Researcher: A glutamate on one of the target's strands sits amid aromatic, aliphatic and positively charged side chains from our starting minibinder. The target is a DUF4352 domain-containing protein from Terriglobia.

Target sequence: MLIVSISAAYGADKDAGVTFRPGPVESYAHRQSSEHVTVAAEEFETDEQARPAFGKHNPYKYGVLPVLLVVKNDTGKALRLDHLRAVYVMPDNTRIESTPAGELHSLHGARQPKVVNSPLPGIGTRTSRGKQPLSQWEIEGRAFAARVLPPGETASGFFYFQSGRKPGATLYLSGIQEAATGRDLLYFEIPLS

Starting binder: ERYYLFAYRIDDNEVLLYVKDENSAAISALAIVEGDFSDDELIRLAEDFARKNGDRFRVRLRR

Modelled complex:
Amino acid sequence: MLIVSISAAYGADKDAGVTFRPGPVESYAHRQSSEHVTVAAEEFETDEQARPAFGKHNPYKYGVLPVLLVVKNDTGKALRLDHLRAVYVMPDNTRIESTPAGELHSLHGARQPKVVNSPLPGIGTRTSRGKQPLSQWEIEGRAFAARVLPPGETASGFFYFQSGRKPGATLYLSGIQEAATGRDLLYFEIPLS
Amino acid sequence: ERYYLFAYRIDDNEVLLYVKDENSAAISALAIVEGDFSDDELIRLAEDFARKNGDRFRVRLRR
């Protein structure tokens, strides 16, 4: 039994910062089409890119590269997307599997800034903890989570890679299936540069 | 903003409930419900779901 949380679609997370709305698949420069499915991908490296989706704390500064995936279904049939596999393939053929959003411990274990006690007598001894840098809710809430994509519809969400951005990388994507038959569509290779 | 709640029959065993707001290119999937439903039952299923969630949705049947 798998249930997608209504709160993500309902806008219940009012503390996530700005409303993030991926554009139509055709608005993304890095895309490929096959078997009447179009897949686009975009790396989210800069603060400017990350702010609408993740707020003021950019995952990239904590060792996580978010890659937005956008999938448009023009097959005329429903697709299953709950077995997607995304791999970040670097120009030297190094391959990094995506990390599930709930397993990104580096974001959860990041040390909060501290004010170190002054060695000078009588001056500032307060130890403080800053606000948590990135909430698990935003990371998990933005993850690619669509399980079924009806004909004519678009799905979007992030895959996360514990990697730095590498110019010339390719996103490998497999596991798109026809819902009625269980037949796998051909994989996609999407150059990201 | 206006939200549209769709009921889409995946096959004779499953129905997808999903949401779009009127300005979004992408869907948000809500639930997969097991059962073989008539069109009238699908509309009722989606309307009952919408009522339980604050009546913020316009219900539409997809074929």

Modeller: That is the target's Glu153. Every structure and outcome here is a computed prediction, with no experimental check.

Researcher: The binder's loop residue Ile27 rests against target Leu149 and Glu153, and its backbone hydrogen-bonds to that of Thr154. Would asparagine in place of Ile27 improve predicted binding?

Modeller: No, it is a large setback, and the mutant has no reliable pose. A polar amide probably cannot replace the hydrocarbon against the target's leucine.

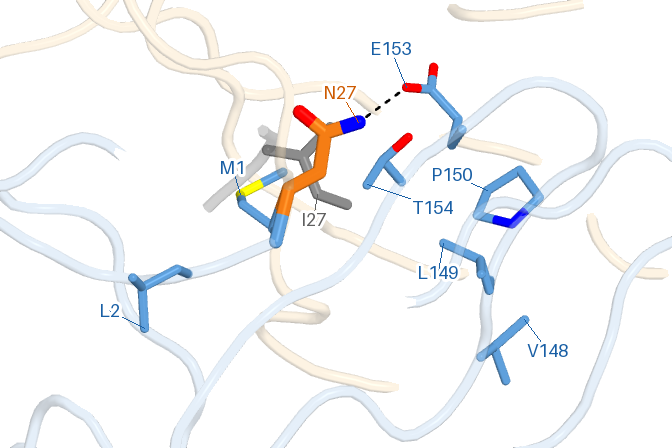
Asparagine in place of binder Ile27 near target Leu149, Glu153 and Thr154, with the old side chain gray, the new one orange and target residues blue. In every panel, a dashed line is a polar contact in that particular model; only those that persist from model to model count as bonds in the text.

Researcher: Ala25, in the same loop, touches target Pro24. What is the expected affinity change with leucine in place of Ala25?

Modeller: None to speak of, so the parent stays. Leucine touches the same proline, and its extra bulk apparently finds nothing more.

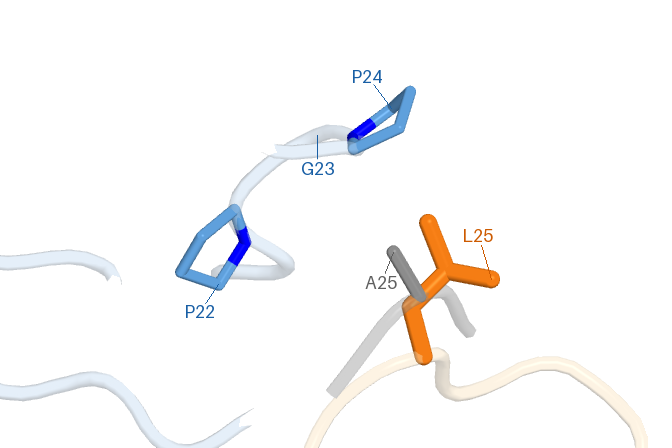
Leucine in place of binder Ala25, beside target Pro22, Gly23 and Pro24.

Researcher: Binder Ala26 lies against target Thr154 and Ala155, and binder Arg56, in another loop, against target Tyr10. Arginine in place of Ala26 with histidine in place of Arg56: keep or toss?

Modeller: Toss; predicted binding worsens. The pose becomes uncertain. Arginine may be too large beside the target strand, though this mutant cannot separate the edits.

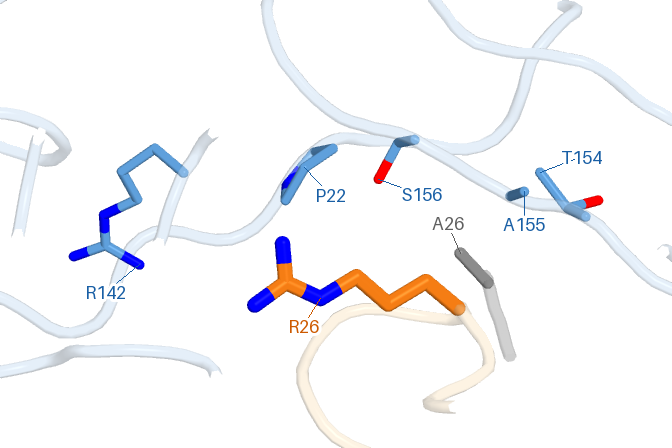
Arginine in place of binder Ala26, near target Thr154, Ala155 and Ser156.

Researcher: Tyr18, on the binder's second strand, covers target Pro150 and hydrogen-bonds to Glu153, while loop residue Asn23 grazes target Arg21. Would glutamate in place of Tyr18 and tyrosine in place of Asn23 improve on the parent?

Modeller: No, the prediction is far worse, with no dependable pose. Losing the ring and putting negative charge beside the target's Glu153 is a plausible cause, but either edit could contribute.

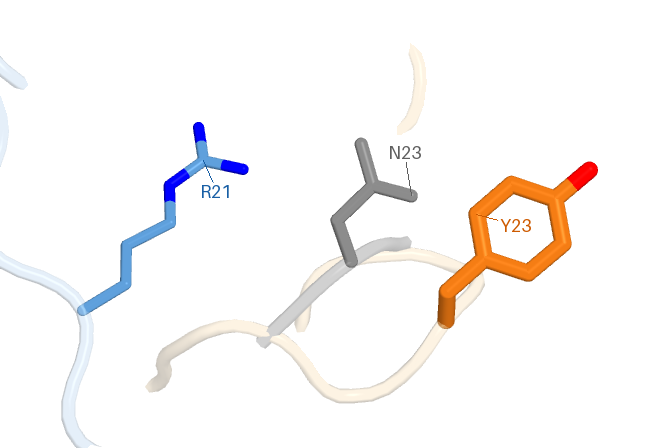
Tyrosine in place of binder Asn23 near target Arg21, laid onto the parent's pose.

Researcher: Back to binder Ala26, against target Thr154 and Ala155. What affinity change is expected with serine in place of Ala26?

Modeller: An increase, and this becomes the parent. The pose shifts, and serine keeps the contact with target Ala155 while hydrogen-bonding to Ser156. It seems small enough to fit, with a hydroxyl that alanine lacks.

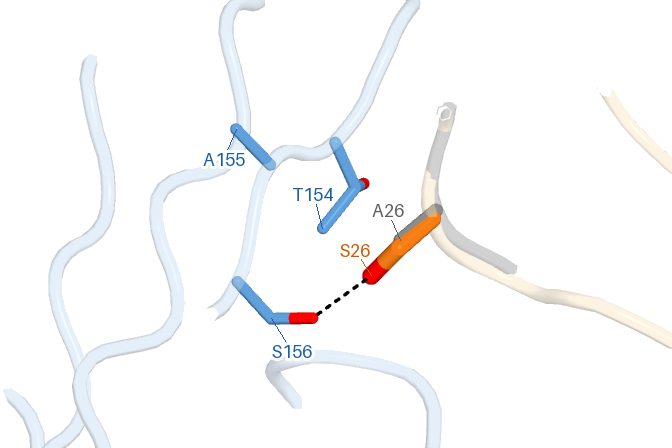
Serine in place of binder Ala26, beside target Thr154, Ala155 and Ser156.

Researcher: Arg60, on the binder's fourth strand, has no lasting target contact. Keep or toss isoleucine in place of Arg60?

Modeller: Either; predicted binding is about the same, and the parent stays. Isoleucine makes no lasting contact either.

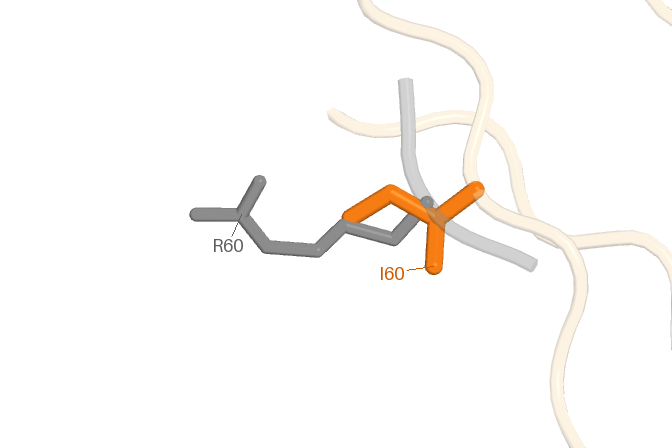
Isoleucine in place of binder Arg60, with no target residue close enough to draw.

Researcher: Binder Tyr18 meets target Pro150 and Glu153, and binder Ile27 meets Leu149, Glu153 and Thr154. Would histidine in place of Tyr18 plus leucine in place of Ile27 be an improvement?

Modeller: No, it is a large predicted setback. No convincing pose emerges. Histidine has less reach than tyrosine, and leucine branches differently from isoleucine, so exact shape may matter at one position or both.

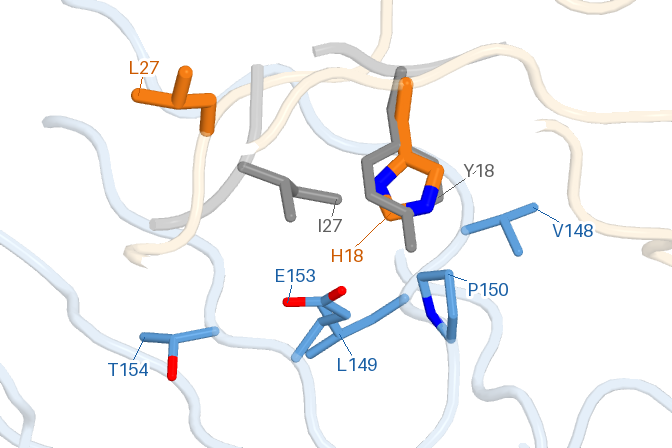
Leucine in place of binder Ile27 and histidine in place of Tyr18, laid onto the parent's pose near target Leu149, Pro150 and Glu153.

Researcher: On the binder's third strand, Leu30 brushes target Val4 and Ser5, and Ala31 brushes Leu2, Ile3 and Val4. What is expected of affinity with glutamine in place of Leu30 and aspartate in place of Ala31?

Modeller: An increase, so both edits pass into the parent. In a shifted pose, Gln30 lies against target Ala146 and Arg147 and hydrogen-bonds to the backbone of Arg147 and Val148. Asp31 only skims target Met1 and Leu2, and binder Ile27 gains contact with Ala155. An amide suits exposed backbone, which may explain the gain, but neither edit is tested alone.

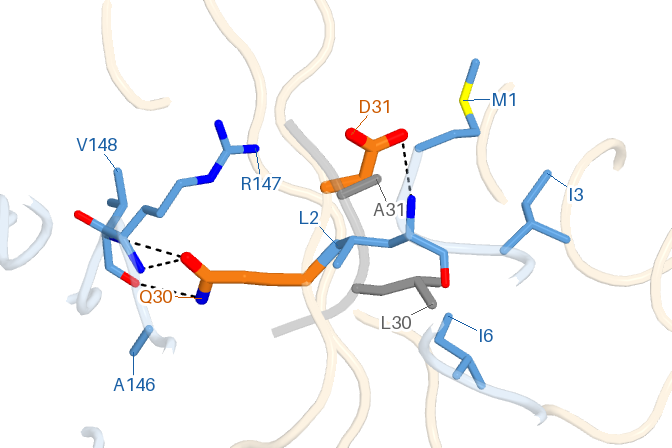
Glutamine in place of binder Leu30 and aspartate in place of Ala31, near target Met1, Leu2, Ala146, Arg147 and Val148.

Researcher: Binder Arg56 now only grazes target Tyr10. Histidine in place of Arg56, by itself: keep or toss?

Modeller: Either; predicted binding is unaffected, and the parent stays. The faint contact disappears at no apparent cost. That points to arginine at binder position 26 in the earlier setback, although the parent has since changed.

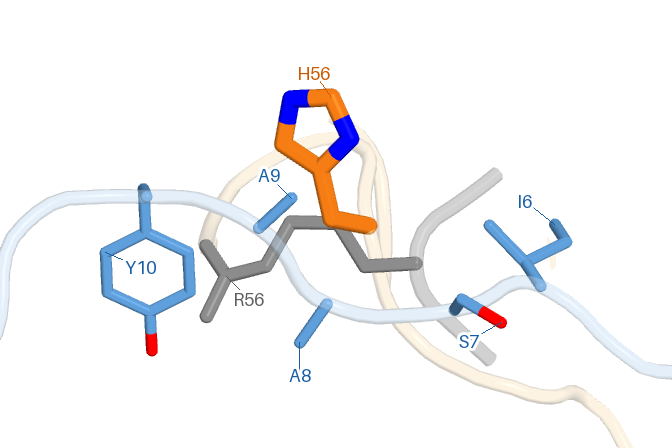
Histidine in place of binder Arg56, near the target stretch from Ile6 to Tyr10.

Researcher: Neither the binder's loop residue Asp55 nor its fourth-strand Arg58 steadily touches the target. Would glycine in place of Asp55 and valine in place of Arg58 improve on the parent?

Modeller: Yes, a predicted improvement, and both carry forward. The pose shifts, but neither new residue holds a target contact, so contacts don't explain it. Glycine often suits turns and valine strands, so the binder's own fold may benefit.

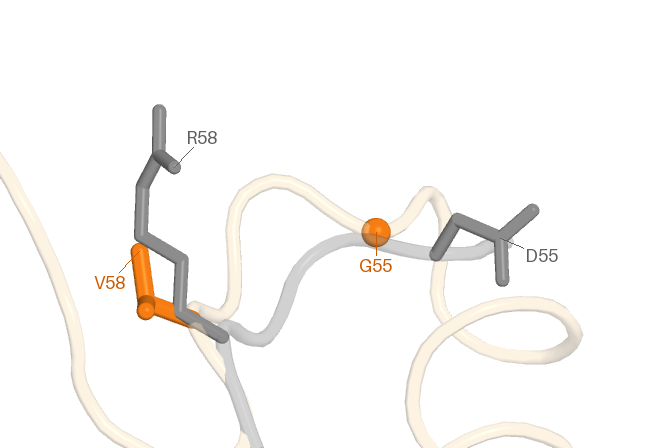
Valine in place of binder Arg58 and glycine in place of Asp55, with no target residue close enough to draw.

Researcher: Binder Arg56 now has no stable target contact, while its loop neighbour Phe57 rests on target Tyr10. What affinity change is expected with lysine in place of Arg56 and valine in place of Phe57?

Modeller: A decrease, so the parent stays. Neither new residue engages the target, the pose moves, and binder Ile27 loses target Leu149. The missing contact between aromatic rings is a likely cause, though the edits come together.

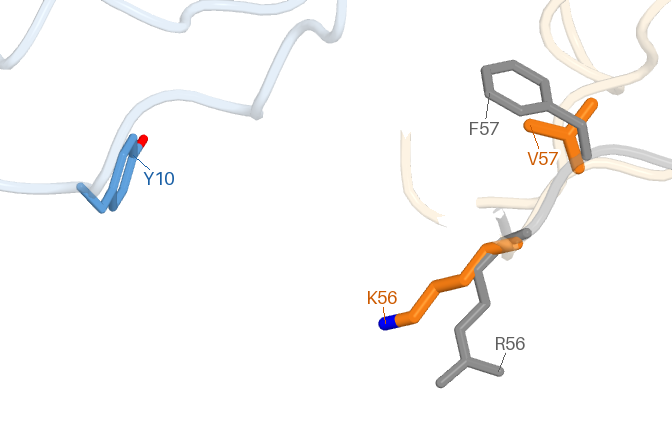
Valine in place of binder Phe57 and lysine in place of Arg56, near target Tyr10.

Researcher: Binder Ala25 touches target Pro24, and binder Phe57 touches target Tyr10. Keep or toss proline in place of Ala25 with valine in place of Phe57?

Modeller: Toss; predicted binding worsens. The pose shifts and the new proline meets target Gly23 and Pro24, but valine again misses Tyr10, probably because it is too short.

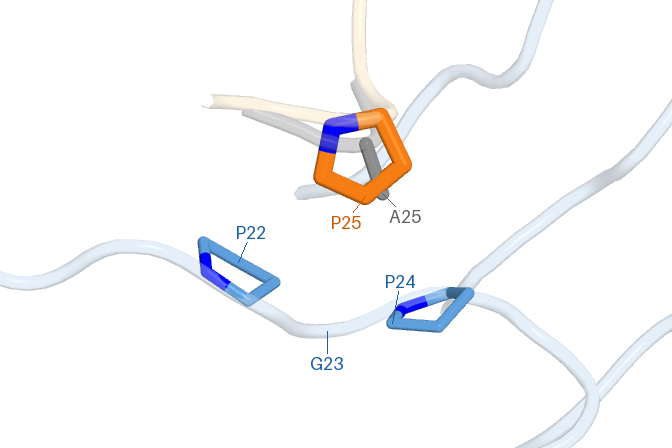
Proline in place of binder Ala25, beside target Pro22, Gly23 and Pro24.

Researcher: With binder Ala25 on target Pro24 and binder Arg56 clear of the target, would proline in place of Ala25 and lysine in place of Arg56 be an improvement?

Modeller: No, the predicted change is lateral, and the parent stays. Proline again meets target Gly23 and Pro24, and lysine makes no steady contact. Since these edits are tolerated together, losing Phe57 best explains both preceding setbacks.

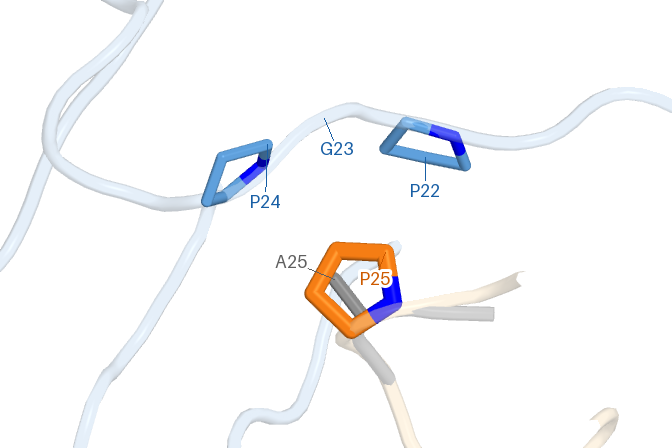
Proline in place of binder Ala25, next to target Gly23 and Pro24.

Researcher: Ile10, on the binder's first strand, contacts target Val148, and Glu14, on the second, forms a salt bridge with target Arg80. What is the expected affinity change with methionine in place of Ile10 and glutamine in place of Glu14?

Modeller: A decrease, so neither is kept. Methionine still reaches Val148, but neutral glutamine loses Arg80. The broken charge pair is the likelier cause, though methionine may also fit less well.

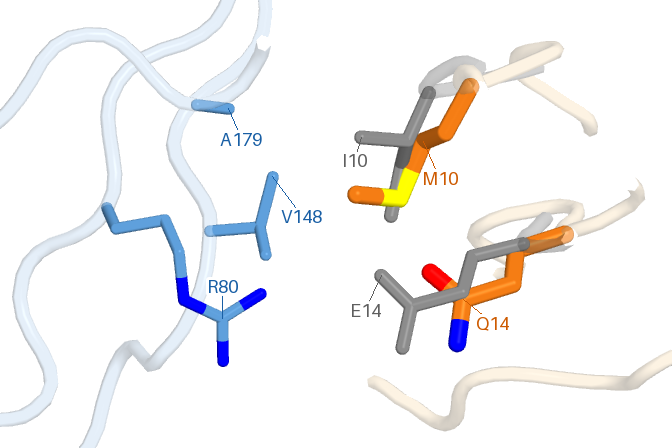
Methionine in place of binder Ile10 and glutamine in place of Glu14, near target Arg80, Val148 and Ala179.

Researcher: Binder Glu1 pairs with target Arg21, and Tyr8, on the binder's first strand, covers target Ala78, Pro150 and Pro151. Proline in place of Glu1 and histidine in place of Tyr8: keep or toss?

Modeller: Toss; predicted binding is far worse. The salt bridge goes, and histidine keeps the target's prolines but misses Ala78. As the pose shifts, binder Ile27 loses its packing on Leu149, and Gln30 its packing on Arg147. The lost charge, the smaller ring or both could be responsible.

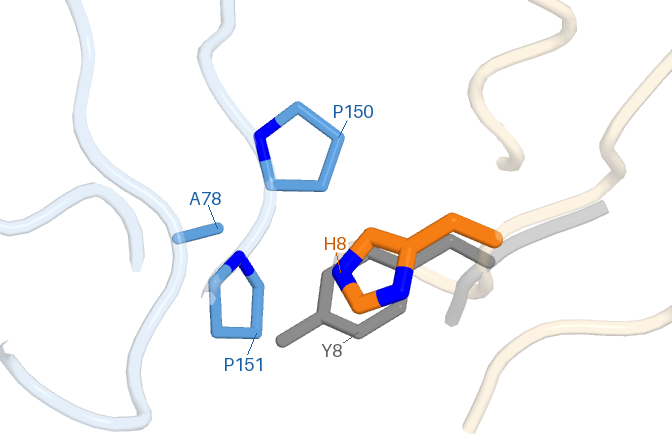
Histidine in place of binder Tyr8, near target Ala78, Pro150 and Pro151.

Researcher: Which design is best overall?

Modeller: The parent carrying Ser26, Gln30, Asp31, Gly55 and Val58. It is predicted to bind far better than the start, with a confidently modelled interface.

Its sequence: ERYYLFAYRIDDNEVLLYVKDENSASISAQDIVEGDFSDDELIRLAEDFARKNGGRFVVRLRR

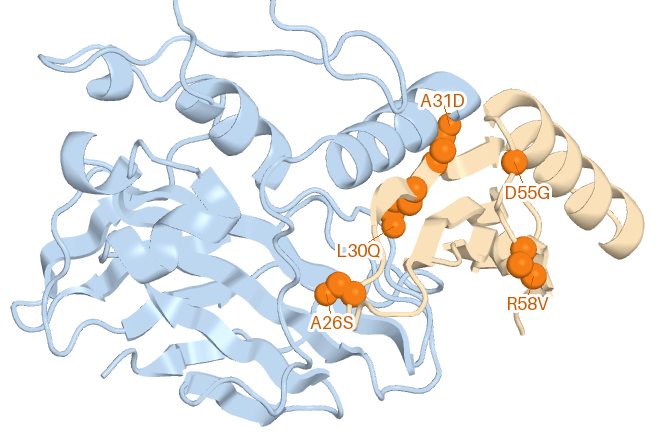
The final complex, with the target pale blue, the binder pale orange and side chains that differ from the start as orange spheres.

Researcher: What does this target want from a binder?

Modeller: The predictions favor hydrophobic cover over the target's Val148 to Pro151, from binder Tyr8, Ile10, Leu16, Tyr18 and especially Ile27. They also favor an aromatic ring at binder position 57 against target Tyr10.

Polar partners surround that core. Binder Ser26 hydrogen-bonds to target Ser156, and Gln30 to the backbone of Arg147 and Val148. Binder Lys20 and Arg62 pair with target Glu153, Glu14 with Arg80, and Glu1 and Asp21 with Arg21, though no mutant isolates these salt bridges.

Binder positions 25, 56 and 60 tolerate the substitutions tried. The predictions argue against a polar residue at 27 or a short one at 57. Less certainly, because those edits come in pairs, they disfavor bulk at 26, replacing the tyrosines at 8 and 18, and removing the acids that face the target's arginines.